# Shaping a helical minibinder against a DUF4830 domain protein

The target, a DUF4830 domain-containing protein from Bacillaceae: MPKYIVLIFTFIIIVTGCRETEIQLSENAKIAKDYLVQNEYEVISYQGESDLEITKTELRTMPIQQLWSVQRIEPDEYLNKKIDAILFTIKNHPLDDVFNRGETSVTVWLLDGEVIGGLSSPISKSNDIVGAPYSLNGKTSEEIKGDYSTWLKEWTDKYGD

The starting design, a 63-residue minibinder: DDKLVKDFIYMMRQRYARYRKELGMSKEEARKQIIKLLEQAAKTYPEIKKNYDKIKKKIFEGQ

The site has three parts on the target: a helical patch around Met62, Pro63 and Gln66; a loop running through Ile129, Ala132 and Tyr134; and a helical stretch carrying Glu142, Tyr148 and Ser149. The binder lays its first helix across all three, while its second helix meets the last.

Every structure and effect described here comes from a prediction model, with no binding measured. Each variant is compared with the parent, the best design up to that point.

## The central loop and the helix 2 face

What does Arg18→Met do in helix 1?

Result: Predicted binding is far weaker, and the variant has no reliable pose. In the parent, Arg18 hydrogen-bonds to the target's Ser141 and to the backbone of Ala132 and Pro133, and forms a salt bridge with Glu142. Methionine has length but no hydrogen-bond donor in its side chain, which probably leaves this polar pocket unsatisfied.

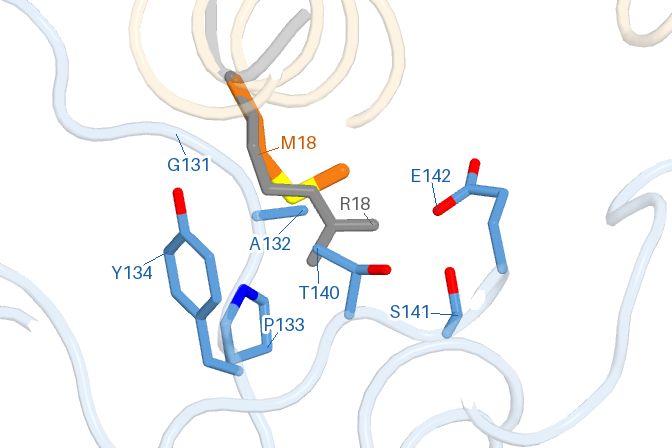
Arg18→Met laid onto the parent's pose near Ala132, Pro133 and Glu142, with the old side chain gray, the new one orange and target residues blue. Throughout, dashed lines are the polar contacts of just the one model drawn; a bond that most other predictions lack is treated as absent in the text.

What about reversing a charge on helix 2 with Lys36→Glu?

Result: The mutation is predicted to be harmless but no improvement, so the parent stays. The salt bridge to the target's Asp147 disappears, and the glutamate only grazes Ser149. That ion pair apparently contributes little, as is common where water competes.

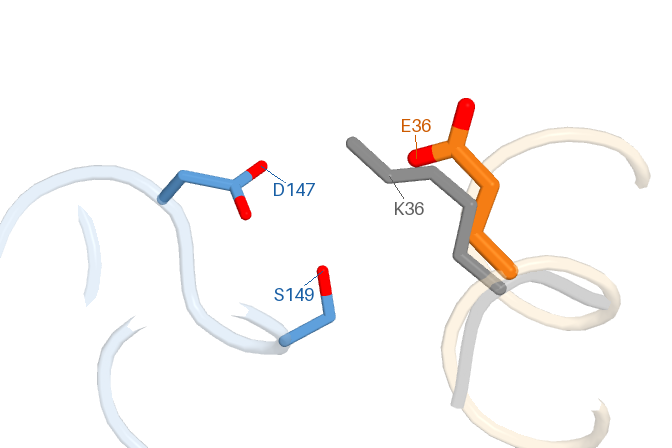
Lys36→Glu beside the target's Asp147 and Ser149.

How does the helix 2 pair Gln33→Lys/Gln40→Val fare?

Result: Computed binding goes up, and this variant becomes the parent. Gln33 only brushes the target's Asp147, and Lys33 finds no lasting partner. Position 40 moves from resting on the target's Lys153 to resting on Ser149. A compact nonpolar group may suit that surface, but the credit cannot be divided between the two mutations.

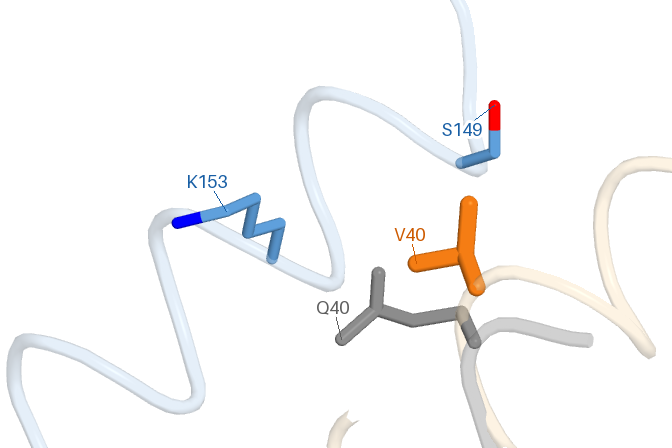
Gln40→Val with the target's Ser149 and Lys153.

What happens when Gln14→Asn shortens a helix 1 side chain?

Result: It ranks worse and is dropped. Gln14 hydrogen-bonds to the target's Gln66, lies against Gly131 and makes a backbone-to-backbone hydrogen bond with Ala132. Asn14 keeps only the Gly131 contact. The shorter amide seems unable to reach Gln66, though that alone may not account for the result.

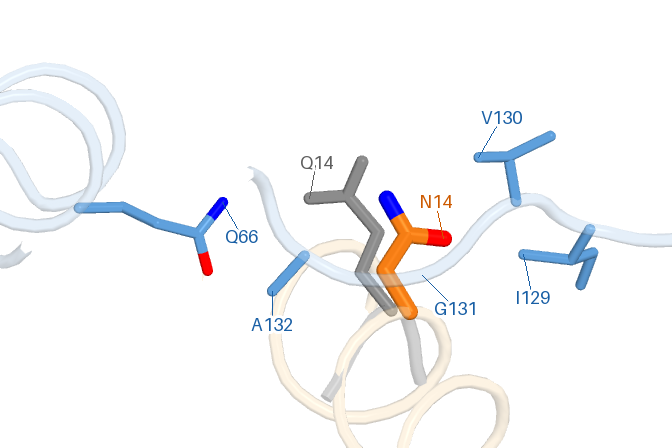
Gln14→Asn among the target's Gln66, Gly131 and Ala132.

Does Leu37→Ile, a change of shape alone in helix 2, matter?

Result: It is expected to enhance affinity and is carried forward. Both isomers sit against the target's Tyr148 and Ser149. With isoleucine, the binder's Val40 also reaches the target's Leu152 and Tyr19 settles against Glu142, while Glu22 leaves Pro122. Branching closer to the backbone may seat the helices more snugly.

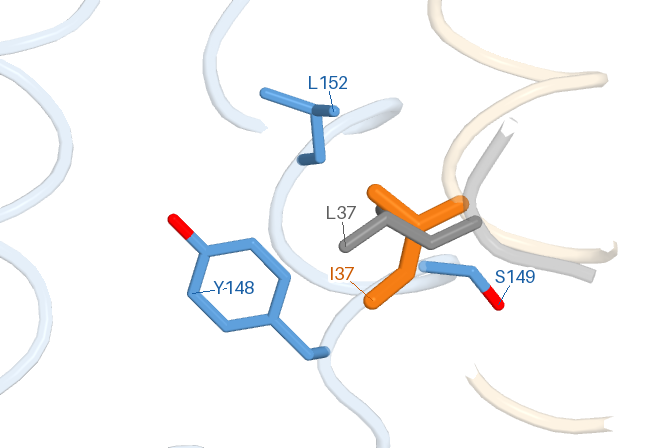
Leu37→Ile near the target's Tyr148, Ser149 and Leu152.

## The middle of helix 1

What comes of Arg13→His/Arg15→Asp?

Result: Computed binding drops steeply, and no dependable pose emerges. Arg13 hardly meets the target's Ile129, whereas Arg15 hydrogen-bonds to Ser141, pairs with Glu142 and lies on Tyr148. An aspartate facing Glu142 would swap attraction for repulsion, making it the likelier cause, although neither mutation is tested alone.

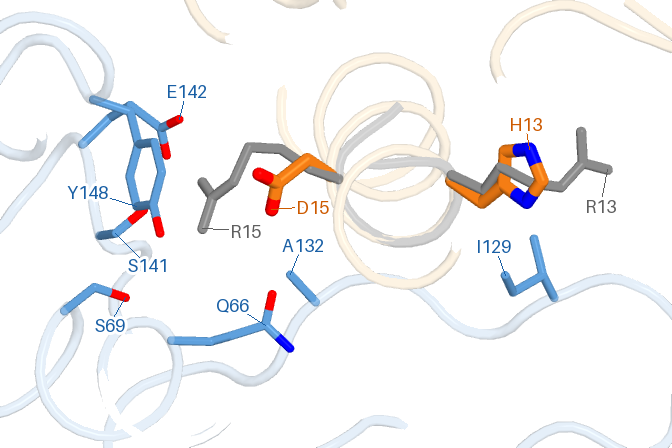
Arg13→His/Arg15→Asp laid onto the parent's pose, with the target's Ile129, Ser141, Glu142 and Tyr148.

How does Gln14→Asn behave now that the parent carries Ile37?

Result: This time it ranks about level, and the parent is retained. Asn14 again keeps just the target's Gly131, giving up Gln66, Ile129 and Ala132. Elsewhere, the binder's Arg15 takes over the hydrogen bond to Gln66, Lys33 pairs with Asp147 and Thr44 bonds to Thr156, while Arg18 and Glu22 shed some contacts. The gains may offset the losses in this background.

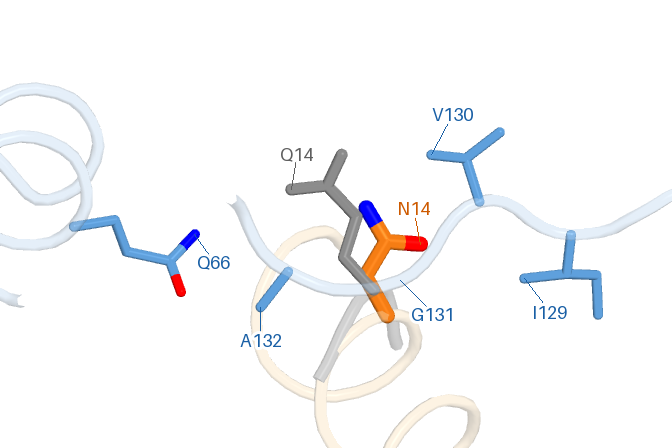
Gln14→Asn in the Ile37 parent, with the target's Gln66, Ile129, Gly131 and Ala132.

And if Gln14→Gly removes that side chain altogether?

Result: Predicted binding is stronger, making this the new parent. Gly14 barely meets the target's Gly131 and loses glutamine's other contacts. The binder's Arg15 again picks up Gln66, and Lys33 pairs with Asp147. Asparagine produces those same shifts without a gain, so they cannot be the whole explanation. Glycine usually destabilizes a helix, but here it may leave useful room for the target's loop.

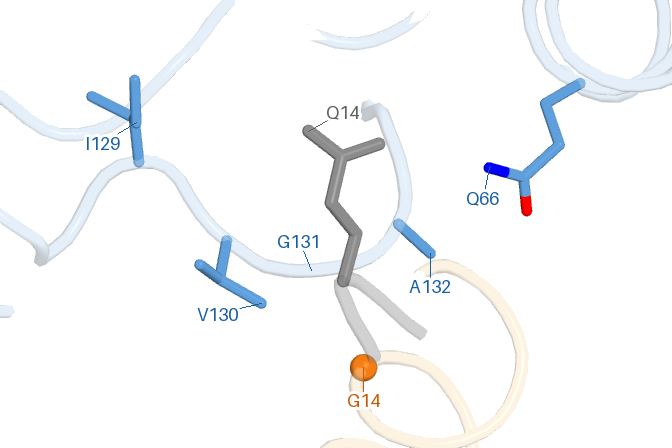
Gln14→Gly facing the target's Gln66, Gly131 and Ala132.

## The start of helix 1 and the central pocket

What is the effect of Lys3→Ile, near the binder's N-terminus?

Result: Computed binding goes down, so Lys3 stays. Neither residue makes steady contact with the target, and the contacts therefore offer no explanation.

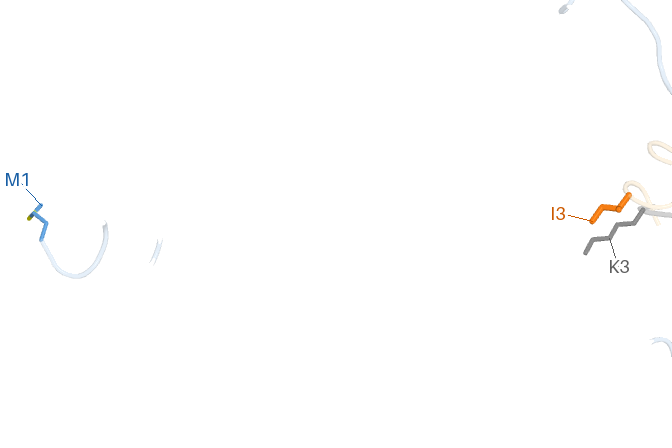
Lys3→Ile with the target's Met1.

One turn along, what does Asp7→Ser do?

Result: The mutation is predicted to be harmful and is set aside. Asp7 lightly touches the target's Pro63, and serine has no consistent partner. So faint a contact hardly explains the decline.

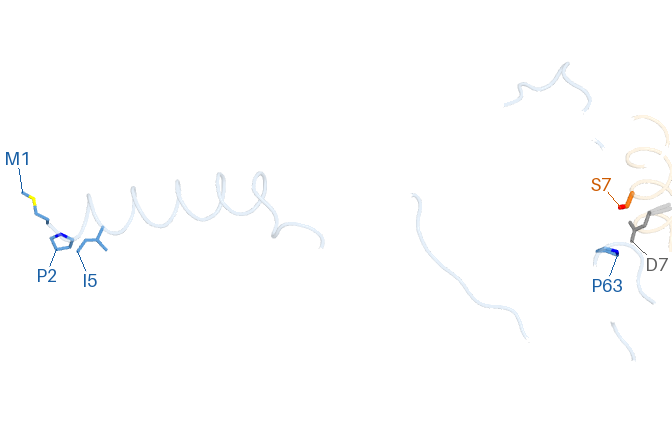
Asp7→Ser near the target's Pro63 and N-terminal residues.

How does Arg18→Ile/Ile37→Arg, with a mutation in each helix, turn out?

Result: It ranks far worse, with no trustworthy pose. Isoleucine at 18 cannot reproduce arginine's bonds to the target's Ala132, Pro133 and Glu142. Arginine at 37 brings a long, charged group to where isoleucine fits against Tyr148 and Ser149. Either could be responsible, though the first echoes the methionine variant.

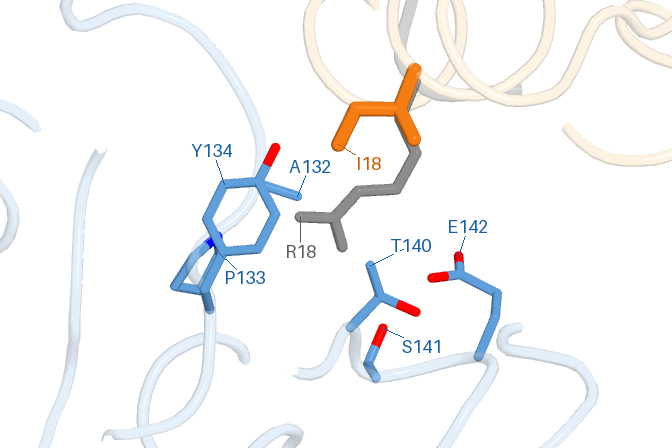
Arg18→Ile laid onto the parent's pose near the target's Ala132, Pro133 and Glu142.

What does an aromatic ring do early in helix 1, in Leu4→Phe?

Result: It is expected to reduce affinity, and leucine is kept. Both side chains rest on the target's Met62, and the binder's Tyr45 even gains a contact with Thr156. The contacts don't account for the loss; the rigid ring may simply fit less well.

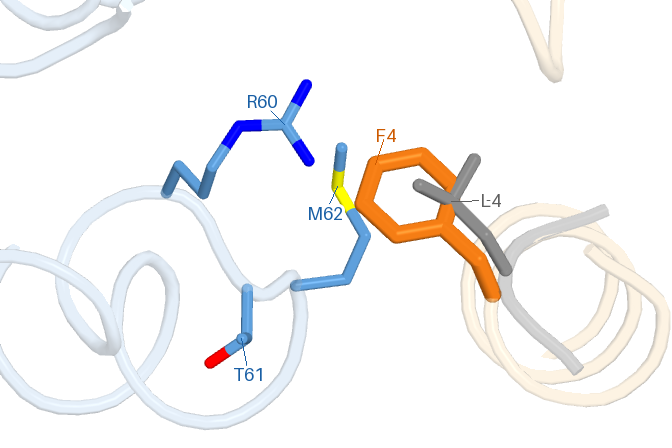
Leu4→Phe beside the target's Arg60, Thr61 and Met62.

How about Met11→Thr, further along the same face?

Result: Predicted binding weakens, so the parent stands. Met11 spans the target's Met62, Pro63 and Gln66, while threonine reaches only Gln66. A long, flexible, nonpolar side chain appears necessary to cover this patch.

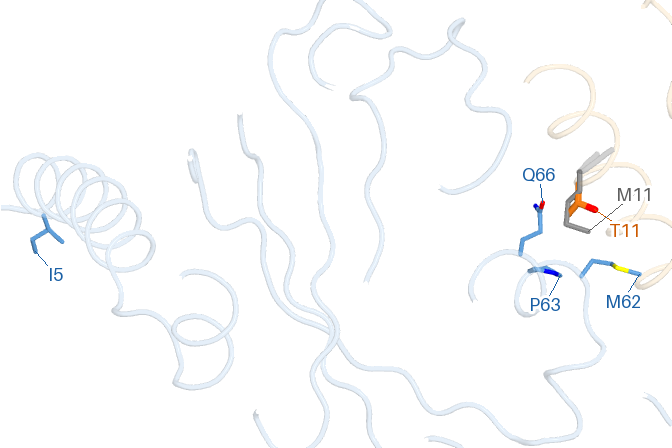
Met11→Thr against the target's Met62, Pro63 and Gln66.

Does enlarging its neighbor with Tyr10→Trp change anything?

Result: Computed binding is essentially unchanged, and Tyr10 remains. In this parent the tyrosine just skims the target's Val130, and tryptophan makes no stable contact. The position seems too peripheral for a larger ring to count.

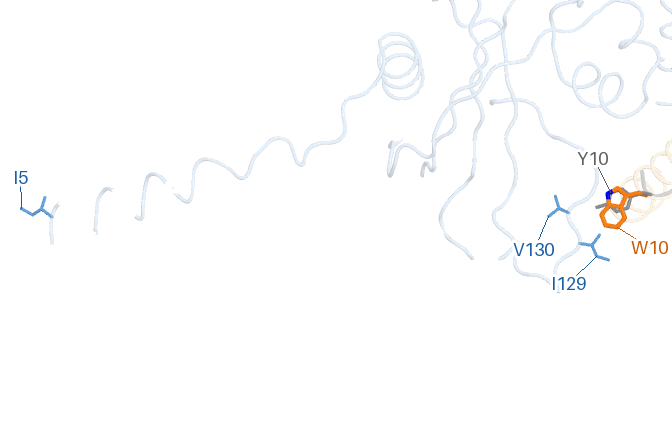
Tyr10→Trp near the target's Ile129 and Val130.

## Around the target's Tyr134, Glu142 and Tyr148

What follows from exchanging rings in helix 1 with Tyr19→His?

Result: Predicted binding is much weaker, and the variant is discarded. Tyr19 both leans on the target's Glu142 and hydrogen-bonds to it; histidine keeps the touch without the bond. The binder's Arg18 also loses its salt bridge to Glu142, and Met11 leaves Met62 and Pro63. Tyrosine's far-reaching hydroxyl may help hold the whole helix in place.

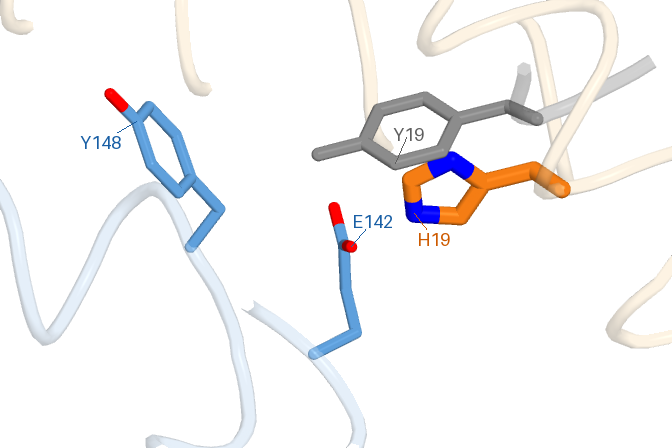
Tyr19→His with the target's Glu142 and Tyr148.

On helix 2, what does the polar substitution Ile37→Gln do?

Result: Computed binding falls sharply, so isoleucine stays. Gln37 still meets the target's Tyr148 but loses Ser149. The binder's Met11 slips off Met62 and Pro63, and Arg15 off Gln66, while its Ala17 and Gln63 arrive at the target's Ile129. This suggests that the binder shifts when it lacks a nonpolar support at 37.

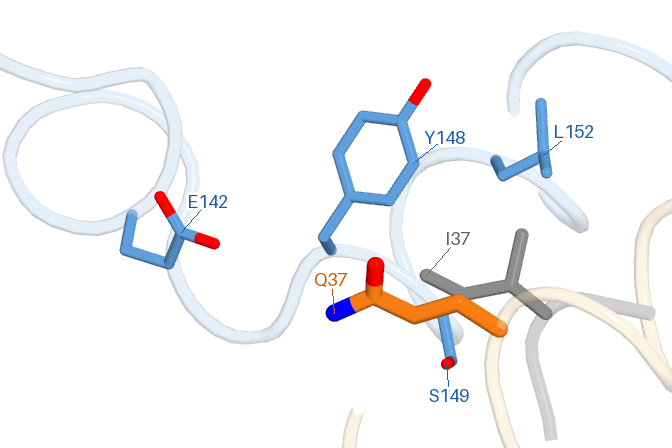
Ile37→Gln near the target's Tyr148, Ser149 and Leu152.

What if Glu22→Asp keeps a helix 1 charge but shortens its reach?

Result: The variant ranks worse and is not kept. Aspartate preserves the hydrogen bond to the target's Tyr134 but no longer lies against that residue. Glutamate's extra methylene probably lets it do both.

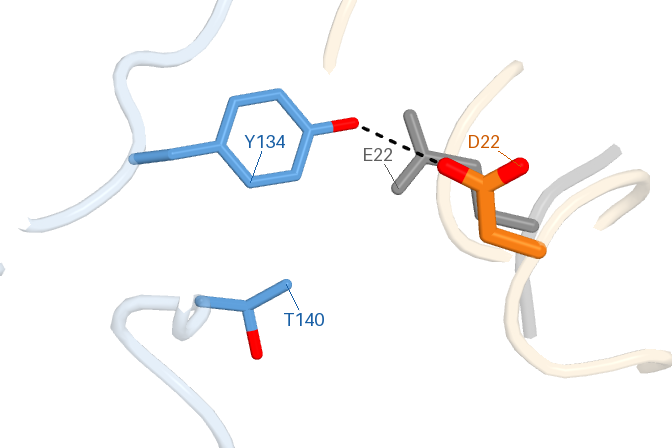
Glu22→Asp beside the target's Tyr134 and Thr140.

How does an aliphatic side chain fare in Tyr19→Leu?

Result: It is predicted to be very harmful, and tyrosine is retained. Leu19 loses the target's Glu142 and finds no other steady partner. The binder's Lys33 and Val40 also let go of Asp147 and Leu152, despite new contacts at Ala17 and Glu22. Together with histidine, this points to the tyrosine hydroxyl's bond with Glu142 as important.

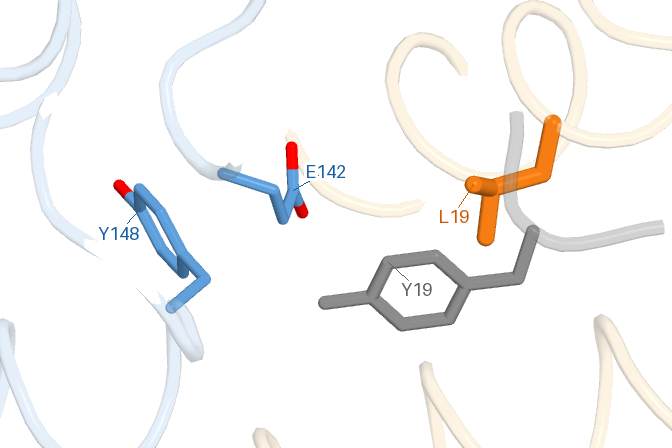
Tyr19→Leu with the target's Glu142 and Tyr148.

What does a neutral amide do in helix 1, in Arg18→Gln?

Result: Computed binding rises, and the mutation is adopted. Gln18 gives up the salt bridge to the target's Glu142 and the contacts with Pro133 and Thr140, but keeps the hydrogen bond to the Ala132 backbone and lies against Tyr134. The binder's Gly14 now bonds backbone-to-backbone with Ala132, Ala17 meets Ile129 and Asp7 meets Pro63, although Lys33 loses Asp147. Set beside methionine and isoleucine, this suggests that position 18 needs a hydrogen-bond donor more than a charge.

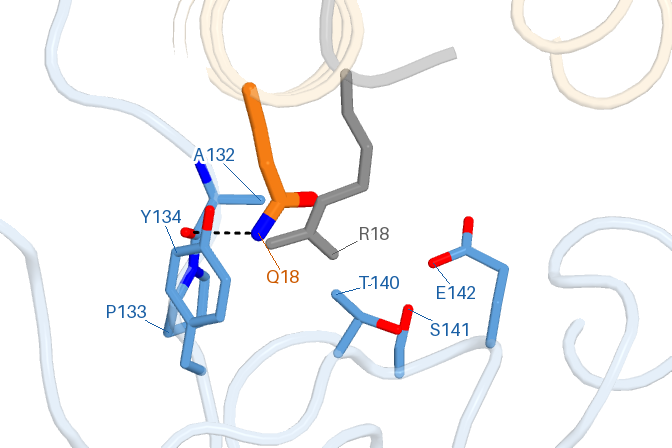
Arg18→Gln among the target's Ala132, Pro133, Tyr134 and Glu142.

## What this target wants

The best design carries Gln14→Gly/Arg18→Gln/Gln33→Lys/Leu37→Ile/Gln40→Val. It ranks far better than the start and has a confidently predicted interface.

Its sequence: DDKLVKDFIYMMRGRYAQYRKELGMSKEEARKKIIKILEVAAKTYPEIKKNYDKIKKKIFEGQ

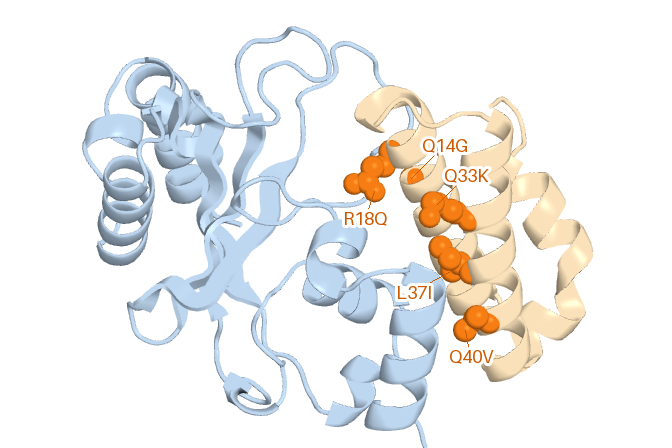
The final complex, with the target pale blue, the binder pale orange and the side chains that differ from the start as orange spheres.

At the center, the predictions favor polar side chains with the right reach. The binder's position 18 should donate a hydrogen bond to the backbone of the target's Ala132, with glutamine preferred to arginine. The binder's Tyr19 and Arg15 engage the target's Glu142, and its Glu22 engages Tyr134. Glycine does best of the residues tried at 14, where the binder's backbone meets the loop.

On the flanks, the predictions favor well-fitted nonpolar groups. The binder's Met11 and Leu4, alongside the untested Phe8, cover the target's Met62 patch. Its Ile37 sits on the target's Tyr148 and Ser149, with Val40, introduced together with Lys33, reaching Leu152. Charge at 36 and ring size at 10 seem to matter little, while Lys3 and Asp7 are worth keeping for reasons the contacts leave unclear.

The changes to avoid, by these predictions, are a nonpolar residue at 18, histidine or leucine at 19, a polar residue at 37, shorter side chains at 11 or 22, a bulky ring at 4 and, probably, an acid at 15.